Side-chain swaps in a nanobody against a pilus assembly protein

The target is a pilus assembly protein from Enterobacterales, or possibly one domain of it. The site considered here consists mostly of strands, together with loops and a little helix.

Target sequence: MSLIFSRCFGVLAALLLAQHSYAGGLLTLSQAELTIPQQGHLPELVVENSGDATLYLDIQQQLLTNPGLQPETLIGVGHVESPSLLVTPSRLALGPGQKRTMQLRVLSQPETTQVWRITFRPQQNLNVITTGTTPIRTPLFISIGYGVVIYQIGSQS

The binder is a nanobody of 122 residues, with three variable loops, CDR1 to CDR3, on a supporting framework.

Starting sequence: QVQLQESGGGLVQAGGSLRLSCTTSGFTFPIVDLSWFRQAPGEEREFVGAINGVRGSTYYADSVKGRFTISRDNAKNTFYLQMNSLKTEDTAVYYCAAEDEFGTPPDGPDYWGQGTQVTVSS

Predicted complex (target, then binder):
Amino acid sequence: MSLIFSRCFGVLAALLLAQHSYAGGLLTLSQAELTIPQQGHLPELVVENSGDATLYLDIQQQLLTNPGLQPETLIGVGHVESPSLLVTPSRLALGPGQKRTMQLRVLSQPETTQVWRITFRPQQNLNVITTGTTPIRTPLFISIGYGVVIYQIGSQS
Amino acid sequence: QVQLQESGGGLVQAGGSLRLSCTTSGFTFPIVDLSWFRQAPGEEREFVGAINGVRGSTYYADSVKGRFTISRDNAKNTFYLQMNSLKTEDTAVYYCAAEDEFGTPPDGPDYWGQGTQVTVSS
């Protein structure tokens, strides 16, 4: 009887620890692909933290210069001559359950359809503690980017 | 409490220069993006340029590129719009707009200043 209780307790404790292993900020995006029409209403891009800890995001905007070809060539919007679209903010912090509607600023109407990649990269503050005799493993800062593709329709397609 | 205040507007002859300032106050979080807009009477508000507060990259509308420059001074909580080679079509009320890195509670628009008038005479 007591051995069966001990095994049941071990399973319950393991489930509780596994639950803690997956707690944190969780990025949810309303769409993975949007189209900005030549005329009409702009689509919405909503970013949500569906987790239970603050989510810090770096948001990168890049132009795909060779759509349909491999390998893909991307340049940051800051290196684009006269960009036709600006997406803001470029950094965001969302508490648990918080949302932000991204600003899609159409700066001009392009002649040809532009393909933009918006990458949302979760960021974490790293605390590095170094002892003189035993190295402490630094948490690996894995920047898993969540991408959104924006097609900005050109006047000449 | 949160304020953006533009200054430095005025009357200038075509070909002249002005520097506008956008002073920020009352923000509990860092400003990470700032944009300049302008509006002439009877027209819709037009994008002029922006600065990415994280990377420092600047972006400009075609109508002002090469003539206008955006910069910031973090020690003064101030952003600048340097306007050179001014034309009569640059006459407008100029606004700055900012976003901070904490989006609570805005599903909403940027924070906006009250505007400063720029008049370019021929």

All structures and outcomes here come from computer prediction, not from laboratory measurement. Residues are numbered sequentially along each chain rather than by an antibody scheme. Each candidate is made from the baseline, the best design so far, and compared with it. The first baseline is the starting sequence, which has no reliable predicted position on the target.

Does swapping the binder's Glu99 to Ser, in CDR3, help or hurt?

Result: It hurts predicted binding. A negative charge gives way to a small polar group, but neither design docks convincingly, so contacts cannot explain the loss.

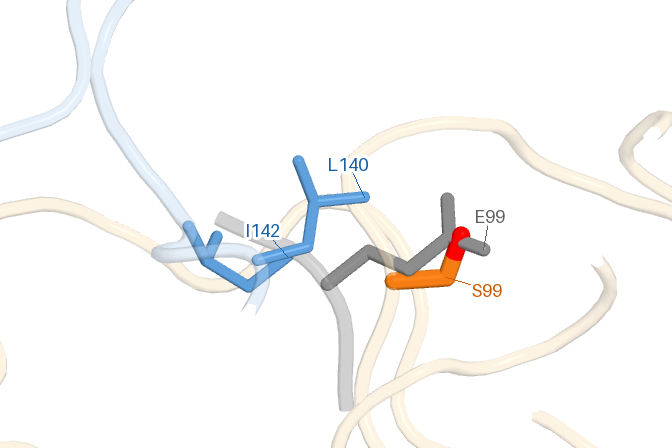
Glu99 to Ser near target Leu140 and Ile142, the old binder overlaid on the new pose, with the old side chain gray, the new one orange and target residues blue. Here and below, any dashes link polar atoms that lie close in one sampled model; the text follows the consensus of the predictions, so the two can differ.

Would Asp100 to Lys with Gly103 to Leu, both in CDR3, compromise the binder's hold?

Result: Yes, the predicted hold weakens. The pair reverses a charge and adds bulk, but there is still no dependable structure to interpret.

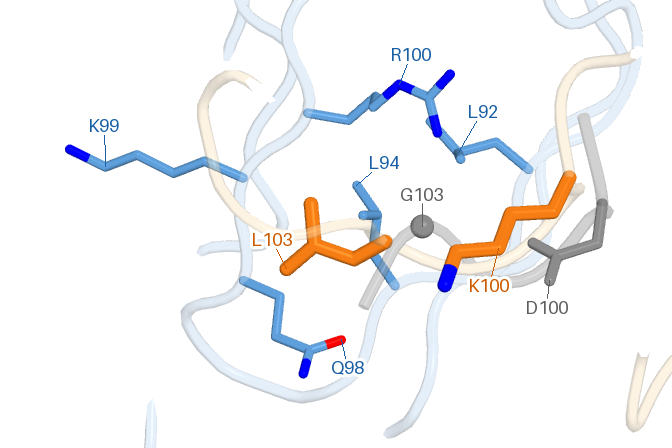
Asp100 to Lys and Gly103 to Leu, with target Leu92, Leu94, Gln98, Lys99 and Arg100.

Are Asn52 to Asp in CDR2 and Glu101 to Tyr in CDR3 likely to make the binder stickier?

Result: Yes, it is predicted to be stickier. The binder now takes a defined position, with Asp52 hydrogen bonding to target Ser90. Tyr101 lies against target Arg91, Leu92 and Ala93 and forms a backbone-to-backbone hydrogen bond with Ala93. A broad ring plausibly suits this strand, although the credit cannot be divided between the swaps. Both enter the baseline.

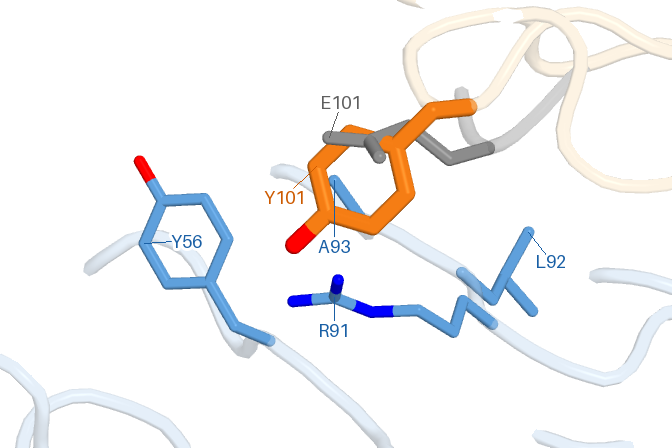
Glu101 to Tyr, with target Tyr56, Arg91, Leu92 and Ala93.

What happens to binding with Tyr59 to Arg in CDR2 and Gly108 to Leu in CDR3?

Result: Predicted binding gets much weaker. In the baseline, Tyr59 rests on target Val77, Gly78 and Leu86, while Gly108 only grazes target Arg100. The candidate has no settled position. A charge on that nonpolar patch may be costly, but leucine could also contribute.

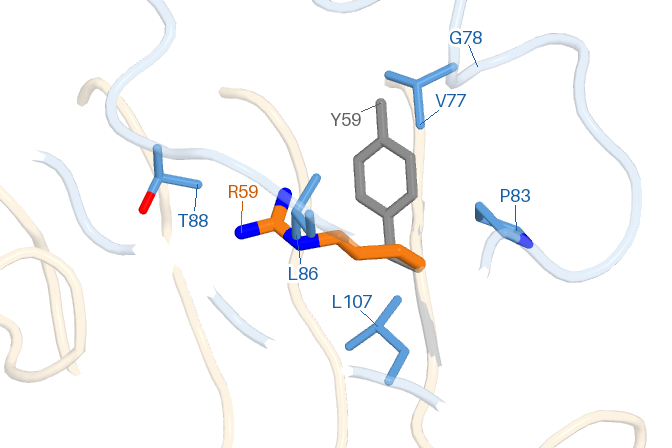
Tyr59 to Arg overlaid on the baseline pose, with target Val77, Gly78, Pro83 and Leu86.

Do Asp33 to His in CDR1 and Asp52 to Tyr in CDR2 help or hurt?

Result: They hurt predicted binding badly. Both aspartates hydrogen bond to target Ser90, and Asp33 also touches target Pro89. With rings in their place, docking becomes uncertain, suggesting that this target loop suits short polar partners.

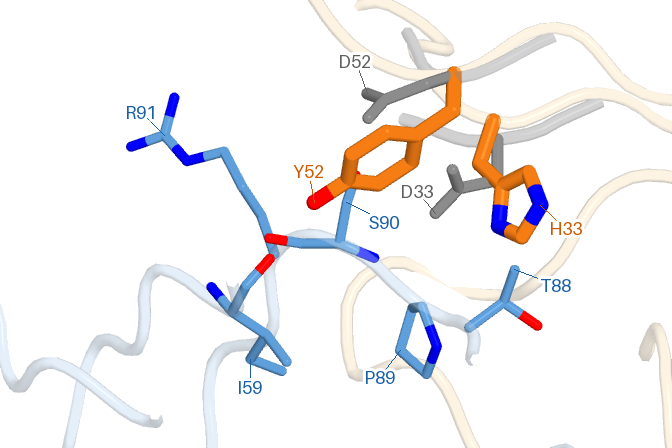
Asp33 to His and Asp52 to Tyr overlaid on the baseline pose, with target Thr88, Pro89, Ser90 and Arg91.

Would Arg55 to His, in CDR2, loosen the binder's hold?

Result: Yes, a looser hold is expected. Arg55 forms a salt bridge with target Asp58 and a hydrogen bond to the backbone of target Ile59. Histidine, shorter and mostly neutral, probably cannot reproduce these, and the candidate is not reliably placed.

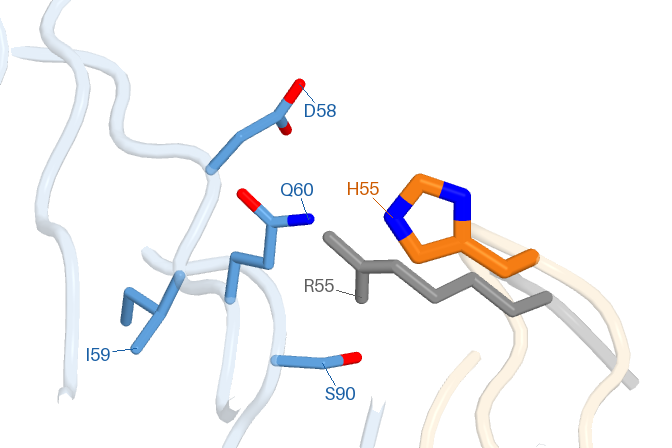
Arg55 to His, with target Asp58, Ile59, Gln60 and Ser90.

Is Pro105 to Ser, in CDR3, likely to make the binder stickier?

Result: Yes, stickier by prediction. Pro105 has no consistent target contact, and serine only brushes target Arg100 and Gln103. Nearby, however, the binder gains backbone hydrogen bonds, from Gly103 to target Arg100 and from Pro106 to target Gln103. Removing a rigid proline may let the loop settle against the strand. Ser105 joins the baseline.

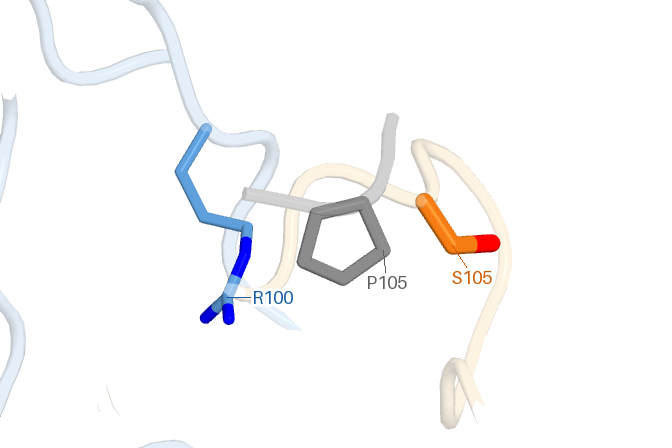
Pro105 to Ser, with target Arg100.

What happens if we swap the neighboring Pro106 to Tyr?

Result: Computed binding drops sharply. Pro106 makes a backbone hydrogen bond to target Gln103, whereas the tyrosine candidate finds no convincing fit. This proline may hold a useful loop shape, or tyrosine may be too large.

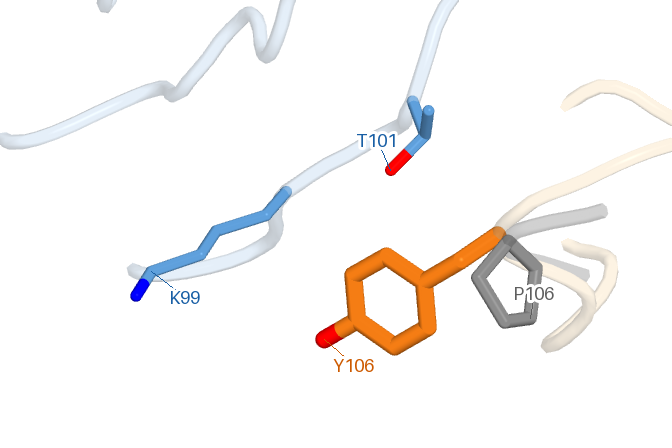
Pro106 to Tyr overlaid on the baseline pose, with target Lys99 and Thr101.

Do Arg55 to Leu in CDR2 and Tyr101 to Pro in CDR3 help or hurt?

Result: They greatly hurt predicted binding. Leu55 makes no lasting contact, giving up arginine's bonds to target Asp58, Ile59 and Ser90. Pro101 keeps the backbone bond to target Ala93 but packs against Leu92 alone. Either loss could matter.

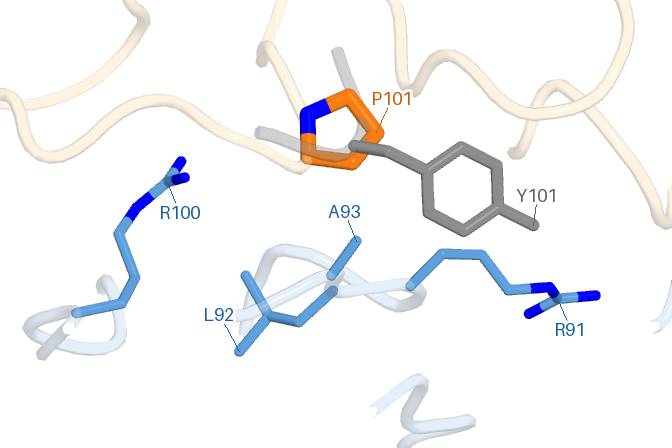
Tyr101 to Pro, with target Arg91, Leu92, Ala93 and Arg100.

Would Arg55 to Gly in CDR2 with Gly103 to Glu in CDR3 compromise the hold?

Result: Yes, the modelled hold is far weaker, and the binder's position becomes unclear. Glycine at 55 has no side chain to reach target Asp58. Glutamate at 103 may also disturb the backbone bond to target Arg100, despite its complementary charge.

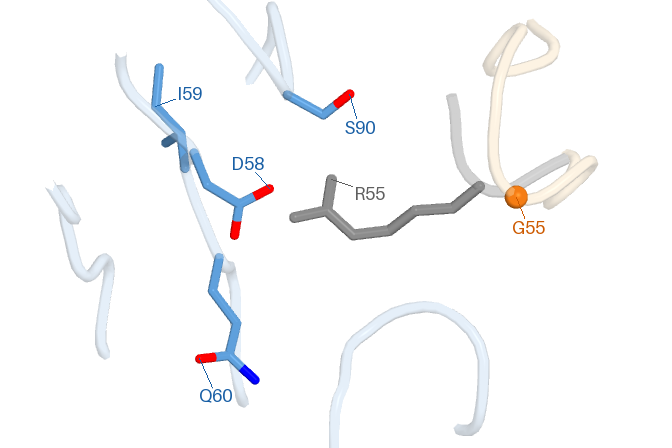
Arg55 to Gly overlaid on the baseline pose, with target Asp58, Ile59, Gln60 and Ser90.

Is Tyr101 to Ala likely to make the binder stickier?

Result: No, it is predicted to be much less sticky. Alanine retains the backbone bond to target Ala93 and contact with Leu92, but loses the packing against Arg91 and Ala93. The ring's coverage therefore appears important.

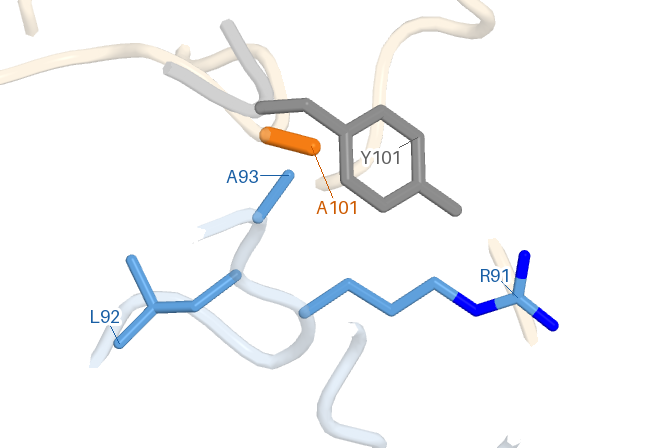
Tyr101 to Ala, with target Arg91, Leu92 and Ala93.

What happens with Tyr101 to Pro on its own?

Result: Predicted binding gets weaker. Packing again shrinks to target Leu92 while the backbone bond survives. Binder Asp33 gains packing against target Ser90, and Asp100 a backbone bond to target Arg100, which may cushion the loss. The drop is larger when Arg55 to Leu comes too, suggesting that swap has its own cost.

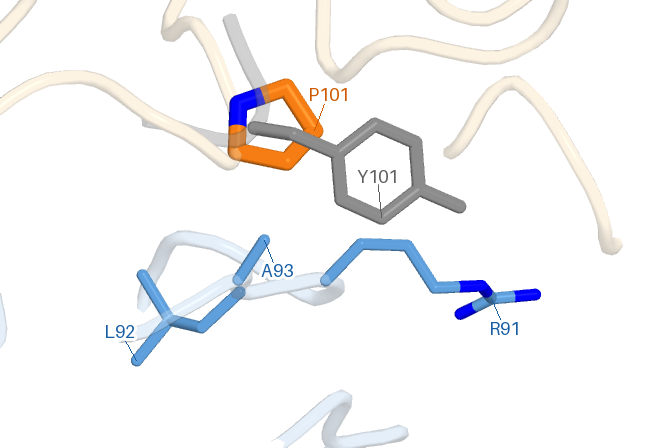
Tyr101 to Pro, with target Arg91, Leu92 and Ala93.

Does Thr104 to Lys, in CDR3, help or hurt?

Result: It helps predicted binding. Both side chains merely skim target Arg100, so local contacts do not explain the gain. Elsewhere, target Arg105 gains a salt bridge with binder Asp33 and a hydrogen bond with Ser35, and binder Asp62 pairs backbones with target Leu107. Binder Phe37 loses its packing on Arg105, and the earlier backbone bonds from Gly103 and Pro106 disappear. The benefit seems indirect. Lys104 is carried forward.

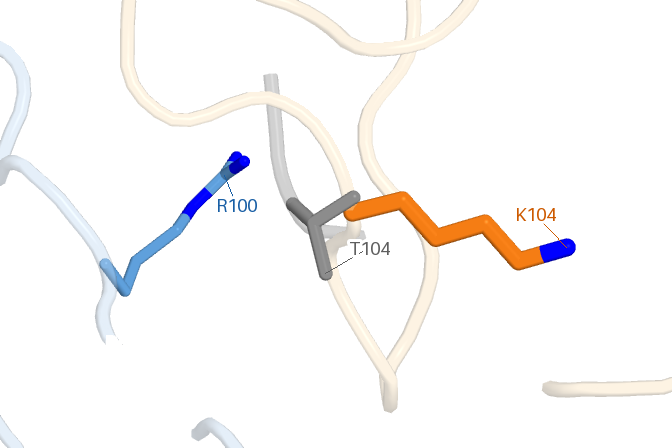
Thr104 to Lys, with target Arg100.

Would Asp110 to Lys, in CDR3, compromise the hold?

Result: Yes, the predicted hold weakens severely. Asp110 forms a salt bridge with target Arg100, while lysine finds no stable partner, as might be expected of like charges. Binder Val32 gains contact with target Arg91, but the newly acquired bonds to target Arg105 and Leu107 are lost.

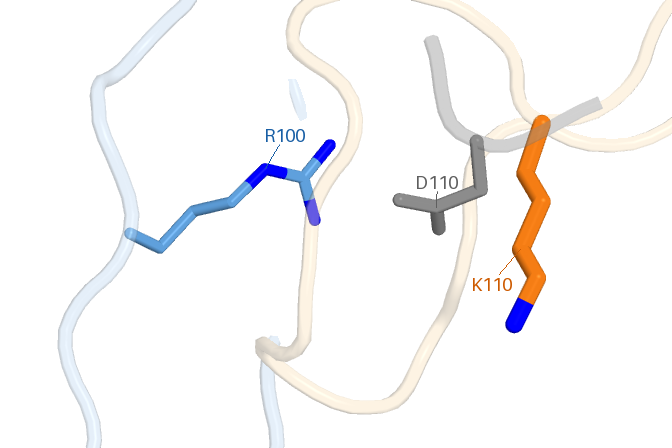
Asp110 to Lys, with target Arg100.

Is Val54 to Ile, in CDR2, likely to make the binder stickier?

Result: No, predicted binding is about the same. Both side chains lean on target Arg91, and the extra carbon apparently adds little. The baseline keeps valine.

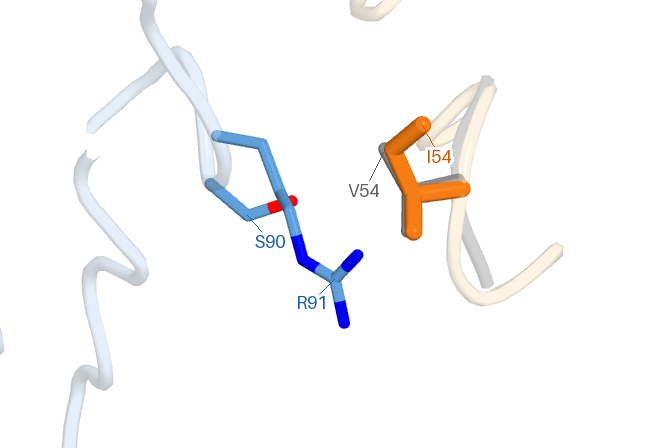
Val54 to Ile, with target Ser90 and Arg91.

What happens with Ser35 to Trp in CDR1 and Asp110 to Tyr in CDR3?

Result: Modelled binding gets far weaker. Trp35 trades serine's hydrogen bond to target Arg105 for packing against Leu86, Thr88 and Arg105. Tyr110 trades the salt bridge with target Arg100 for a hydrogen bond to Arg105. The binder shifts, its Asp33 moving from Arg105 back to Ser90 and its Asp62 losing the bond to Leu107. The added bulk seems a poor exchange for two salt bridges, though neither swap can be blamed alone.

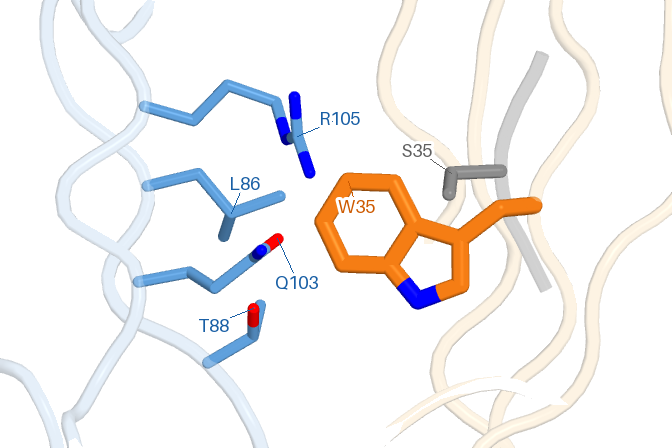
Ser35 to Trp, with target Leu86, Thr88, Gln103 and Arg105.

Does Tyr101 to Thr help or hurt?

Result: It hurts predicted binding greatly. In this baseline, Tyr101 lies against target Tyr56 as well as Arg91, Leu92 and Ala93. Threonine, probably too small to span them, keeps only the backbone bond. Binder Asp33 and Ser35 also lose their bonds to target Arg105, although Asp33 regains those to Ser90.

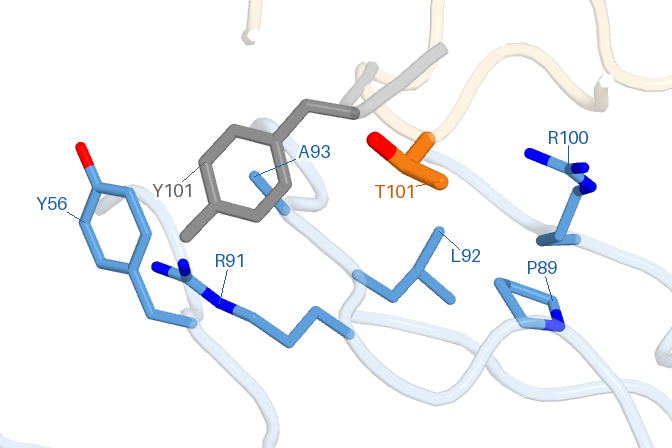
Tyr101 to Thr, with target Tyr56, Arg91, Leu92 and Ala93.

Would Tyr59 to Glu, in CDR2, compromise the hold?

Result: Yes, a much weaker hold is predicted. Tyr59 covers target Val77, Gly78, Pro83 and Leu86, and with glutamate the binder has no trustworthy placement. As the earlier arginine candidate also suggests, this nonpolar patch seems to prefer a ring to a charge.

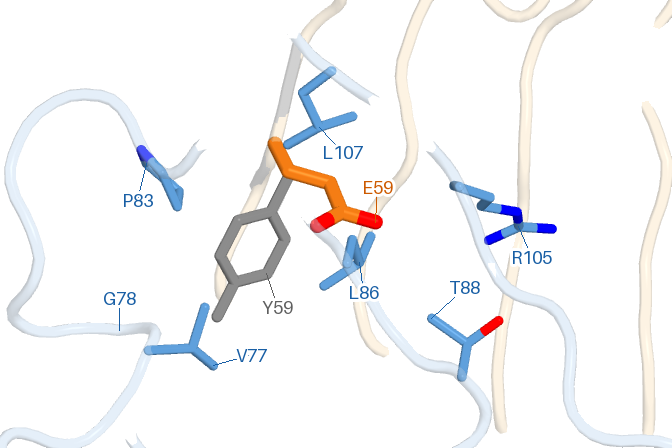
Tyr59 to Glu overlaid on the baseline pose, with target Val77, Gly78, Pro83 and Leu86.

The best design overall carries Asn52 to Asp, Glu101 to Tyr, Thr104 to Lys and Pro105 to Ser. It is predicted to bind far better than the start, with a confidently modelled interface.

Final sequence: QVQLQESGGGLVQAGGSLRLSCTTSGFTFPIVDLSWFRQAPGEEREFVGAIDGVRGSTYYADSVKGRFTISRDNAKNTFYLQMNSLKTEDTAVYYCAAEDYFGKSPDGPDYWGQGTQVTVSS

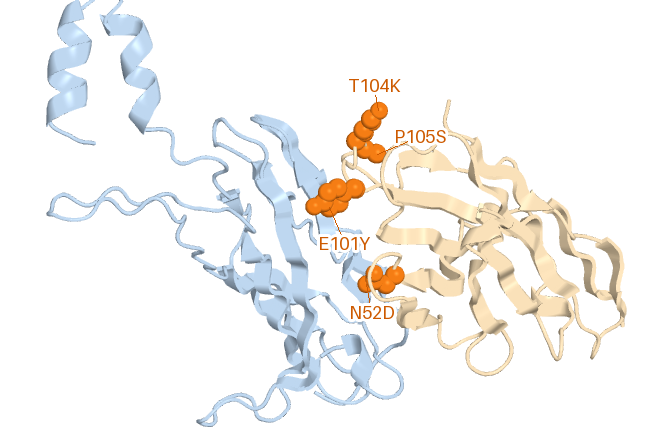
The whole final complex, with the target pale blue, the binder pale orange and side chains that differ from the start as orange spheres.

The predictions favor a binder with two aromatic anchors: Tyr59 on the target's nonpolar patch around Val77 and Leu86, and Tyr101 along the target strand from Arg91 to Ala93. Beside the latter, binder Phe102 rests on target Thr54 and Ala93.

They also favor acidic and small polar partners for the target's polar groups. Binder Glu99 and Asp110 pair with target Arg100, Asp33 and Ser35 with target Arg105, and Asp52 with target Ser90. The framework adds contacts through Phe47, Asp62 and Lys65. CDR3 does best with Lys104, Ser105 and Pro106, perhaps through loop shape, while position 54 accepts valine or isoleucine. Arg55 is worth keeping because every candidate replacing it fares worse, although its salt bridge is not among the final contacts.

The predictions argue against a charge at binder position 59, a small side chain at 101, a positive charge at 110 and tyrosine at 106. Bulky rings at 33, 35 and 52 also look best avoided, though that evidence comes only from paired swaps.